# Mutational analysis of a nanobody designed against a MarR family regulator

The target is a MarR family transcriptional regulator from Prosthecochloris.

Target sequence: MTRYTIEKHVIYRFEEALDTGVVFHAHRKKAMMISVFTCMVLSLLDDTPLSPGEISYRTGIESSEVENIIEILVREHYVQACCRSDNHEN

Starting nanobody (VHH) sequence: EVQLVESGGGLVQAGGSLGLSCSASGLTFSISLMGWYRQAPGKQREFVARIFGGGITSYADTVKGRFTISRDNAKNTVYLQMNSLKPEDTAVYYCSSWRNPNTRYWGQGTLVTVSS

A model of the two together, with the target as the first chain:
Amino acid sequence: MTRYTIEKHVIYRFEEALDTGVVFHAHRKKAMMISVFTCMVLSLLDDTPLSPGEISYRTGIESSEVENIIEILVREHYVQACCRSDNHEN
Amino acid sequence: EVQLVESGGGLVQAGGSLGLSCSASGLTFSISLMGWYRQAPGKQREFVARIFGGGITSYADTVKGRFTISRDNAKNTVYLQMNSLKPEDTAVYYCSSWRNPNTRYWGQGTLVTVSS
Repeated sequence: MTRYTIEKHVIYRFEEALDTGVVFHAHRKKAMMISVFTCMVLSLLDDTPLSPGEISYRTGIESSEVENIIEILVREHYVQACCRSDNHEN
Repeated sequence: EVQLVESGGGLVQAGGSLGLSCSASGLTFSISLMGWYRQAPGKQREFVARIFGGGITSYADTVKGRFTISRDNAKNTVYLQMNSLKPEDTAVYYCSSWRNPNTRYWGQGTLVTVSS
């Protein structure tokens, strides 16, 4: 299973009044609008490296939605694969 | 069809407590992001609390330490326990559900009035 972590110099926040969030990469000078779901995923990855399955378990978000969120975050350079491991027992 | 039905609203004195319930039907409750929002007359609706299917919670700063959101997946019900109520908490309280980032549902609301 592959675990992911938030990239360095990435800042994110969710604006409750607007029901929308933003993630910003300070070194790439790029920003992207994010949902409450994506913000929750980022907050978990900010705390510790996790796999999509671990995120889905902790949040209750459907696995396919979590995988889609991670795919976008990796493609846009906000999240990266971390500590590739042989934890097949999980 | 999705239905969210709030109950438990009423009149309470400042410093008092009140518990709200929201019964949900027509959705897969255990994976739904559930929340409470409130709207005072003449003001915009504001976030109060949310709880993910896995139990992770978030609160507005104005209610932290006073309000508690919880869920009972067996009963398809989300709760809001409100303690140390203030007149500023007076509002119509709405239950909300996010099935996914693009699909949100709302209840009809329940009125909470906090008198000084």

All structures and all effects on binding described here are computed predictions, not measurements.

## N100Q

The N100Q mutant underperforms the starting design in silico. In CDR3, N100 only grazes target F37, and the longer glutamine makes similarly marginal contact with target F37, E62 and E65. Meanwhile, binder F52 loses contact with target I61, and binder P101 with target E65. The extra length may disturb neighbouring packing without adding a firm interaction of its own. The starting design remains the current lead.

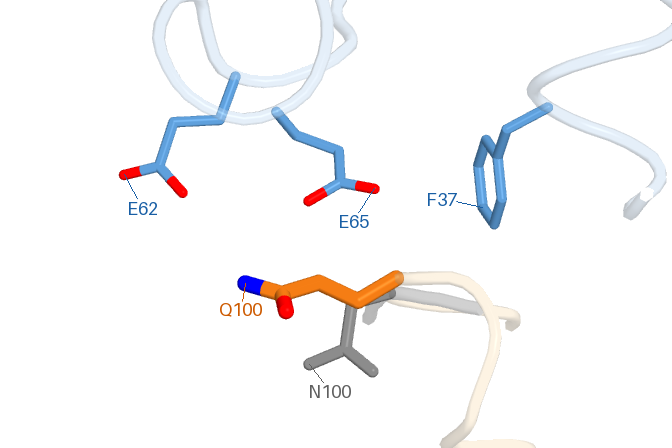
N100Q, with the old side chain in gray, the new one in orange and target residues F37, E62 and E65 in blue. Only one of the repeated predictions is pictured each time, with dashes for its possible hydrogen bonds; the text follows the consensus of the predictions, so the two can differ.

## I31Y

Predicted binding is improved by I31Y. This CDR1 residue rests against target E62 both before and after the mutation, while binder F52 loses its contact with target T59. The contacts alone do not explain the gain, although a broad ring with a polar hydroxyl may suit a glutamate neighbour better than isoleucine does. The mutant becomes the current lead.

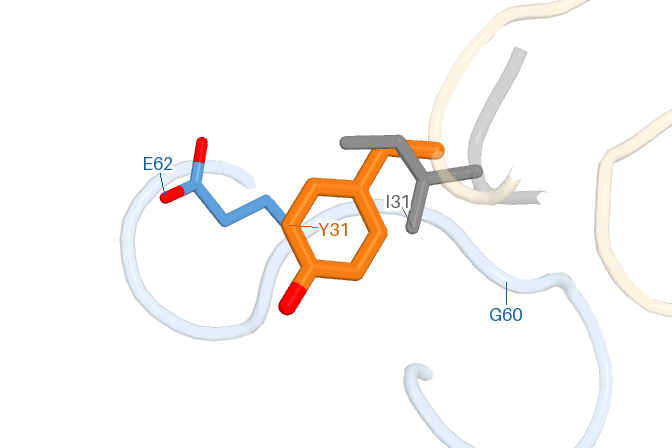
I31Y beside target residues G60 and E62.

## P101Y

With P101Y, the modelled interaction gets much weaker. In the current lead, this CDR3 proline lies against target S35, F37 and E65. Tyrosine keeps target F37 and reaches I69, but gives up S35 and E65. Proline also restricts the backbone, so the cost may reflect a change in loop shape that this ring does not make up for. P101 is retained.

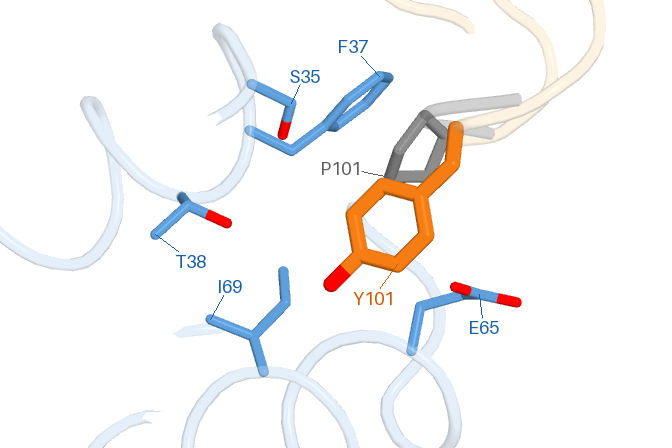
P101Y with target residues S35, F37, T38, E65 and I69.

## N100Q on the Y31 background

Introduced into the current lead, N100Q again reduces predicted binding. Asparagine only brushes target F37 and E65, whereas glutamine now settles against F37, as does binder F52. However, binder P101 loses both target F37 and E65. In both backgrounds glutamine costs the adjacent proline some packing, which suggests that a longer side chain fits poorly here. The mutation is discarded.

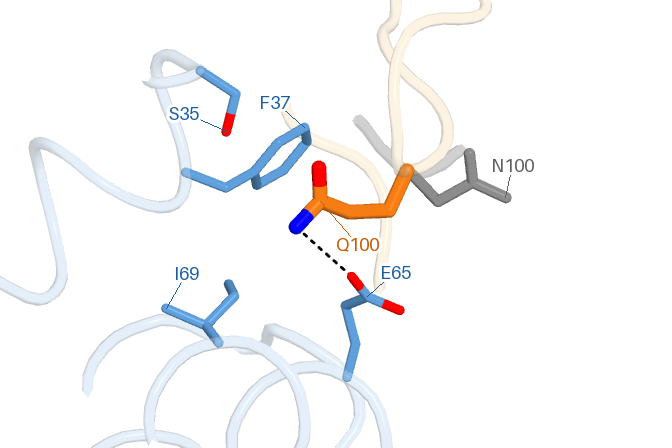
N100Q among target residues S35, F37, E65 and I69.

## G54D

G54D underperforms the current lead by a wide margin in silico. G54, in CDR2, forms a main-chain hydrogen bond with the backbone of target T59. The mutant cannot be placed reliably on the target, so its contacts are unknown. Glycine allows close approach and unusual backbone angles, and a charged aspartate may be incompatible with the geometry this bond requires. G54 stays.

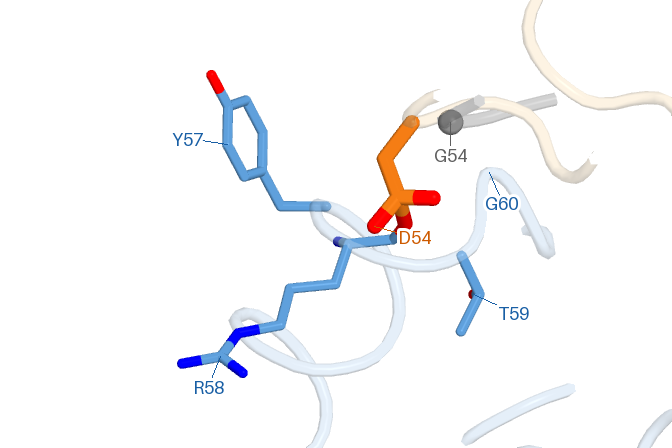
G54D next to target residues Y57, R58, T59 and G60.

## P101I

Predicted binding is reduced by P101I. Isoleucine keeps the proline's contacts with target F37 and E65, trades target S35 for I69, and adds a hydrogen bond from its backbone to E65. Elsewhere, binder F52 regains target T59, while binder Y37 no longer rests against target D19. The gains apparently do not offset the lost packing or the loss of proline's rigidity, and the current lead stands.

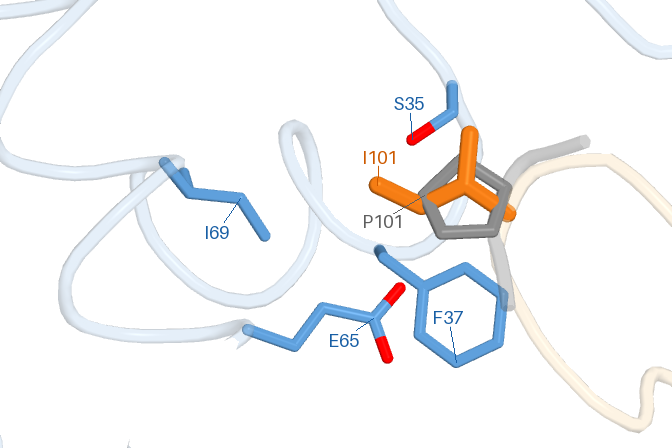
P101I with target residues S35, F37, E65 and I69.

## W98I

The modelled interaction becomes far weaker with W98I. Both side chains at this CDR3 position contact target F37, but in the mutant binder Y37 loses its hydrogen bond and its packing with target D19. A smaller, β-branched residue may support this part of the interface less well than the indole, with no new contact to compensate. The mutation is not carried forward.

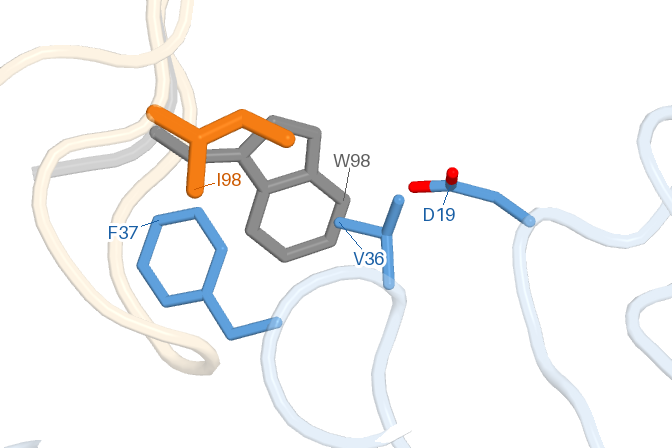
W98I near target residues D19, V36 and F37.

## F52Q

F52Q sharply reduces predicted binding. The CDR2 phenylalanine sits against target M40 and I61, a hydrophobic patch well suited to an aromatic ring. The prediction yields no dependable arrangement for the mutant complex, so new contacts cannot be assigned. A polar amide is plausibly a poor cover for this nonpolar surface. F52 is kept.

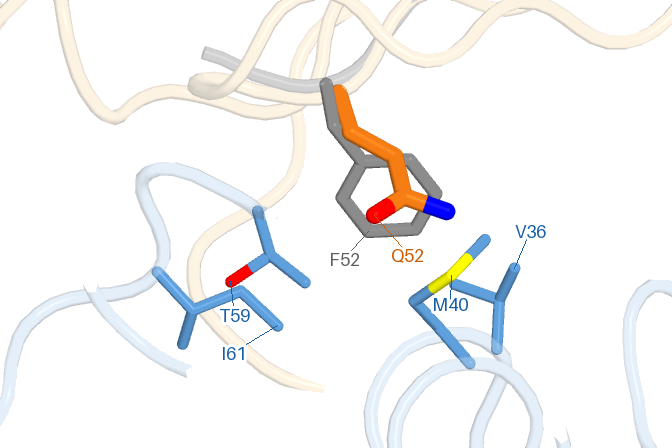
F52Q, laid onto the pose of the current lead, with target residues V36, M40, T59 and I61.

## Y31T + G53S

The double mutant Y31T + G53S substantially underperforms in silico. In CDR1, threonine gives up the tyrosine's contact with target E62 and only skims target G60. In CDR2, the main-chain hydrogen bond between G53 and target T59 is replaced by a bond from serine to the backbone of target G60. Either change could be costly, and this mutant does not separate them. Neither is adopted.

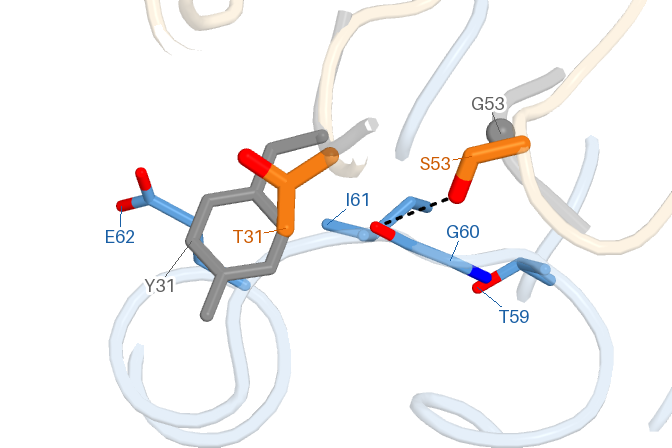
Y31T + G53S along target residues T59, G60, I61 and E62.

## F52M

Predicted binding is greatly reduced by F52M. Methionine preserves the contacts with target M40 and I61 and adds T59, but the surrounding interface changes. Binder I56 exchanges target M40 for L44, binder Y31 leaves target E62, and binder Y37 loses its packing with target D19. Taken with F52Q, this suggests that the site favors the flat, rigid shape of phenylalanine as well as its hydrophobicity. The current lead is unchanged.

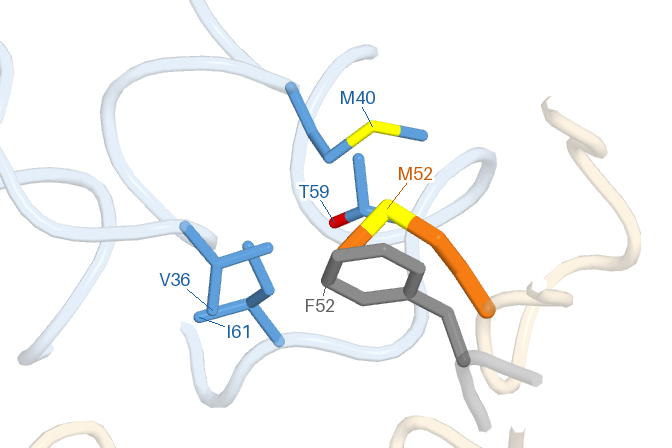
F52M against target residues V36, M40, T59 and I61.

## G53S

On its own, G53S makes the modelled interaction much weaker. Serine keeps the main-chain hydrogen bond with target T59 and adds one to the backbone of target G60. Binder F52 also gains target T59, and binder I56 gains target L44 and R58. These additions do not explain the outcome; strain in a turn that favors glycine is one possibility. G53S is rejected, and because it is so costly alone, the effect of Y31T in the earlier pair remains unresolved.

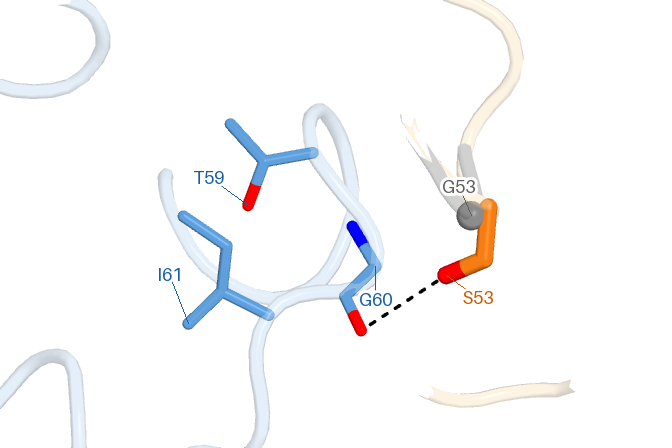
G53S beside target residues T59, G60 and I61.

## R50N + F52Y

R50N + F52Y causes a large reduction in predicted binding. In the current lead, CDR2 residue R50 forms salt bridges with target E16 and D19 and leans on target V36, while binder F52 covers target M40 and I61. No reliable binding mode emerges for the mutant. Asparagine removes the positive charge, and tyrosine brings a hydroxyl to a nonpolar patch. Either could contribute, and both are discarded.

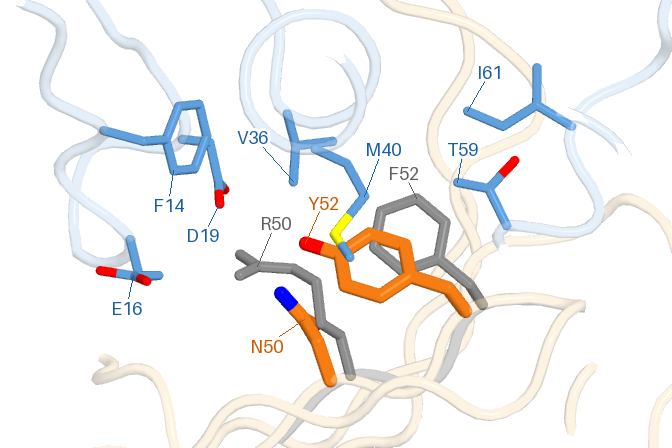
R50N + F52Y with target residues F14, E16, D19, V36, M40, T59 and I61.

## N100A

N100A outperforms the current lead in silico. Alanine nestles against target F37 and E65, which asparagine scarcely reaches. Binder R99 gains a salt bridge with target E62, and binder F52 picks up target F37 and T59 in place of I61. Binder I56 loses target T59, and binder P101 loses target F37. Given the glutamine results, a small side chain may let CDR3 sit more comfortably on the target. This mutant, carrying I31Y + N100A, becomes the current lead.

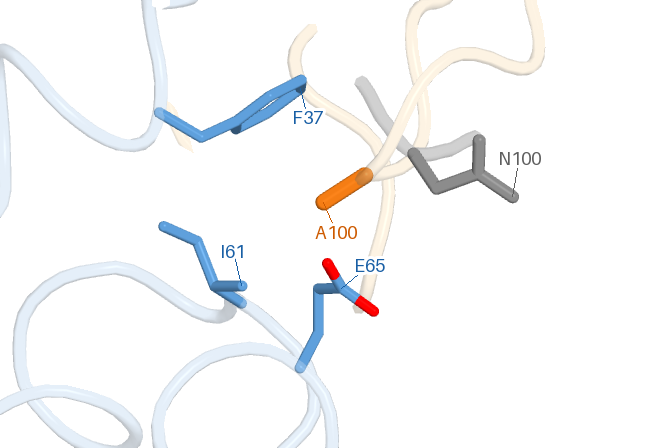
N100A near target residues F37, I61 and E65.

## W98Q + P101W

The modelled interaction gets stronger with W98Q + P101W. Whereas P101 now contacts only target E65, tryptophan extends across E65, N68, I69 and I72 on a target helix. At binder position 98, glutamine keeps target F37 but gives up D19 and V36. Binder R99 gains a salt bridge with target E65, and binder F52 and I56 recover target I61 and T59, respectively. Binder L33 loses target V36, and binder Y37 loses its hydrogen bond and packing with target D19.

Wider coverage of the helix may outweigh the losses around target D19, which resemble those seen with W98I. Neither mutation is tested alone, however, and the earlier substitutions at both positions underperform, so the gain belongs to the pair. Both are carried into the current lead.

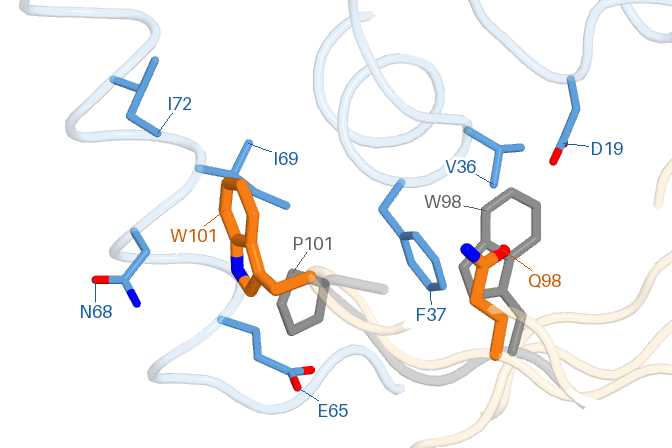
W98Q + P101W with target residues D19, V36, F37, E65, N68, I69 and I72.

## A100R

A100R reduces predicted binding. Arginine replaces alanine's packing against target F37 and E65 with salt bridges to target E62 and E65. Binder R99 switches its salt bridge from target E65 to E62, and binder W101 loses target E65. Although the charge complements this acidic patch, the long side chain appears to compete with its neighbours for it. A100 is retained.

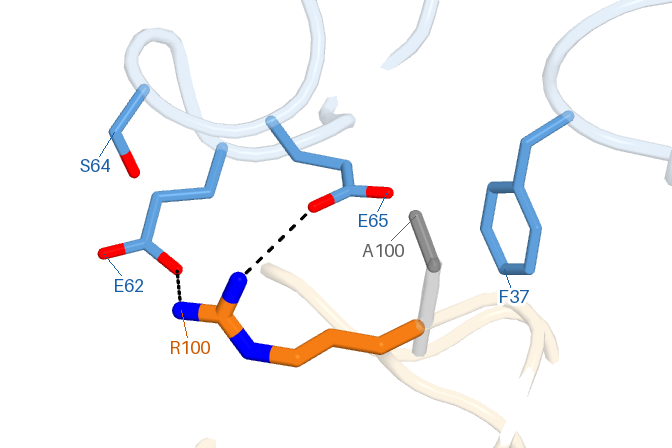
A100R among target residues F37, E62, S64 and E65.

## A100L

The A100L mutant underperforms the current lead in silico. Leucine keeps target F37 and E65 and reaches I69, but binder W101 again loses target E65. Binder F52 shifts from target I61 to T59, and binder I56 gains target L44 and R58. Since polar, charged and hydrophobic replacements all disturb the packing of binder residue 101 against target E65 when they are large, size is the likeliest constraint at position 100. The mutation is not adopted.

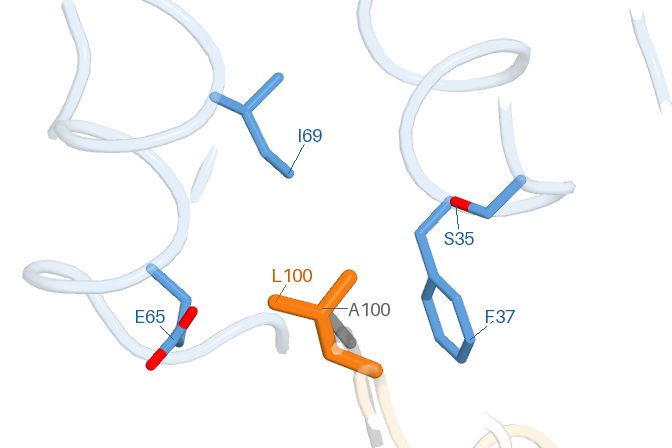
A100L with target residues S35, F37, E65 and I69.

## I31Y + W98Q + N100A + P101W

The best design overall carries I31Y + W98Q + N100A + P101W. It far outperforms the starting nanobody in silico, and its interface is predicted with confidence.

Final sequence: EVQLVESGGGLVQAGGSLGLSCSASGLTFSYSLMGWYRQAPGKQREFVARIFGGGITSYADTVKGRFTISRDNAKNTVYLQMNSLKPEDTAVYYCSSQRAWNTRYWGQGTLVTVSS

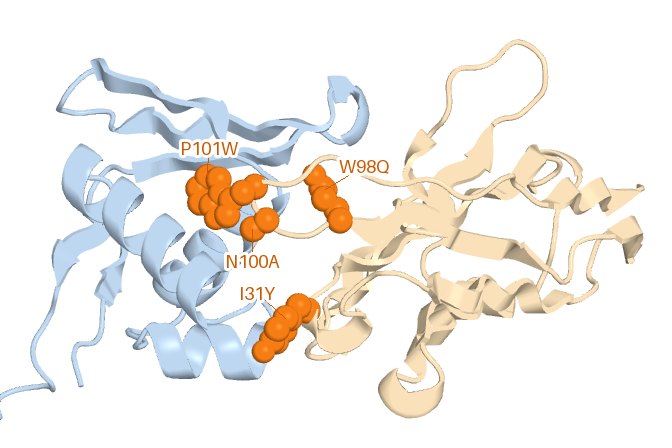
The final complex, with the target in pale blue, the binder in pale orange and the side chains that differ from the start as orange spheres.

## What the predictions favor against this target

The predictions favor an intact CDR2. Binder F52 supplies a nonpolar aromatic ring for target F37, M40 and I61, with binder I56 alongside on target M40 and T59. Glycines at binder positions 53 and 54 hydrogen bond to the backbone of target T59. Binder R50, R99 and R104 form salt bridges with target E16, E65 and D19, respectively, while binder L33 and F47 rest against target F37 and E16. None of these arginines is mutated alone, so their individual value is inferred from the structure.

In CDR1, tyrosine is preferred to isoleucine at position 31, beside target E62. In CDR3, the favored arrangement is a small alanine at position 100, against target F37 and E65, followed by a tryptophan that spans the target helix from E65 to I72. That tryptophan is supported only in combination with binder Q98.

The predictions disfavor serine at binder position 53, aspartate at 54, flexible or polar replacements for F52, the R50N + F52Y pair and long side chains at 100. W98I, P101Y and P101I are also unfavorable as single mutations. An added hydrogen bond or salt bridge does not by itself improve predicted binding, so each new contact is best weighed against what the neighbouring residues lose.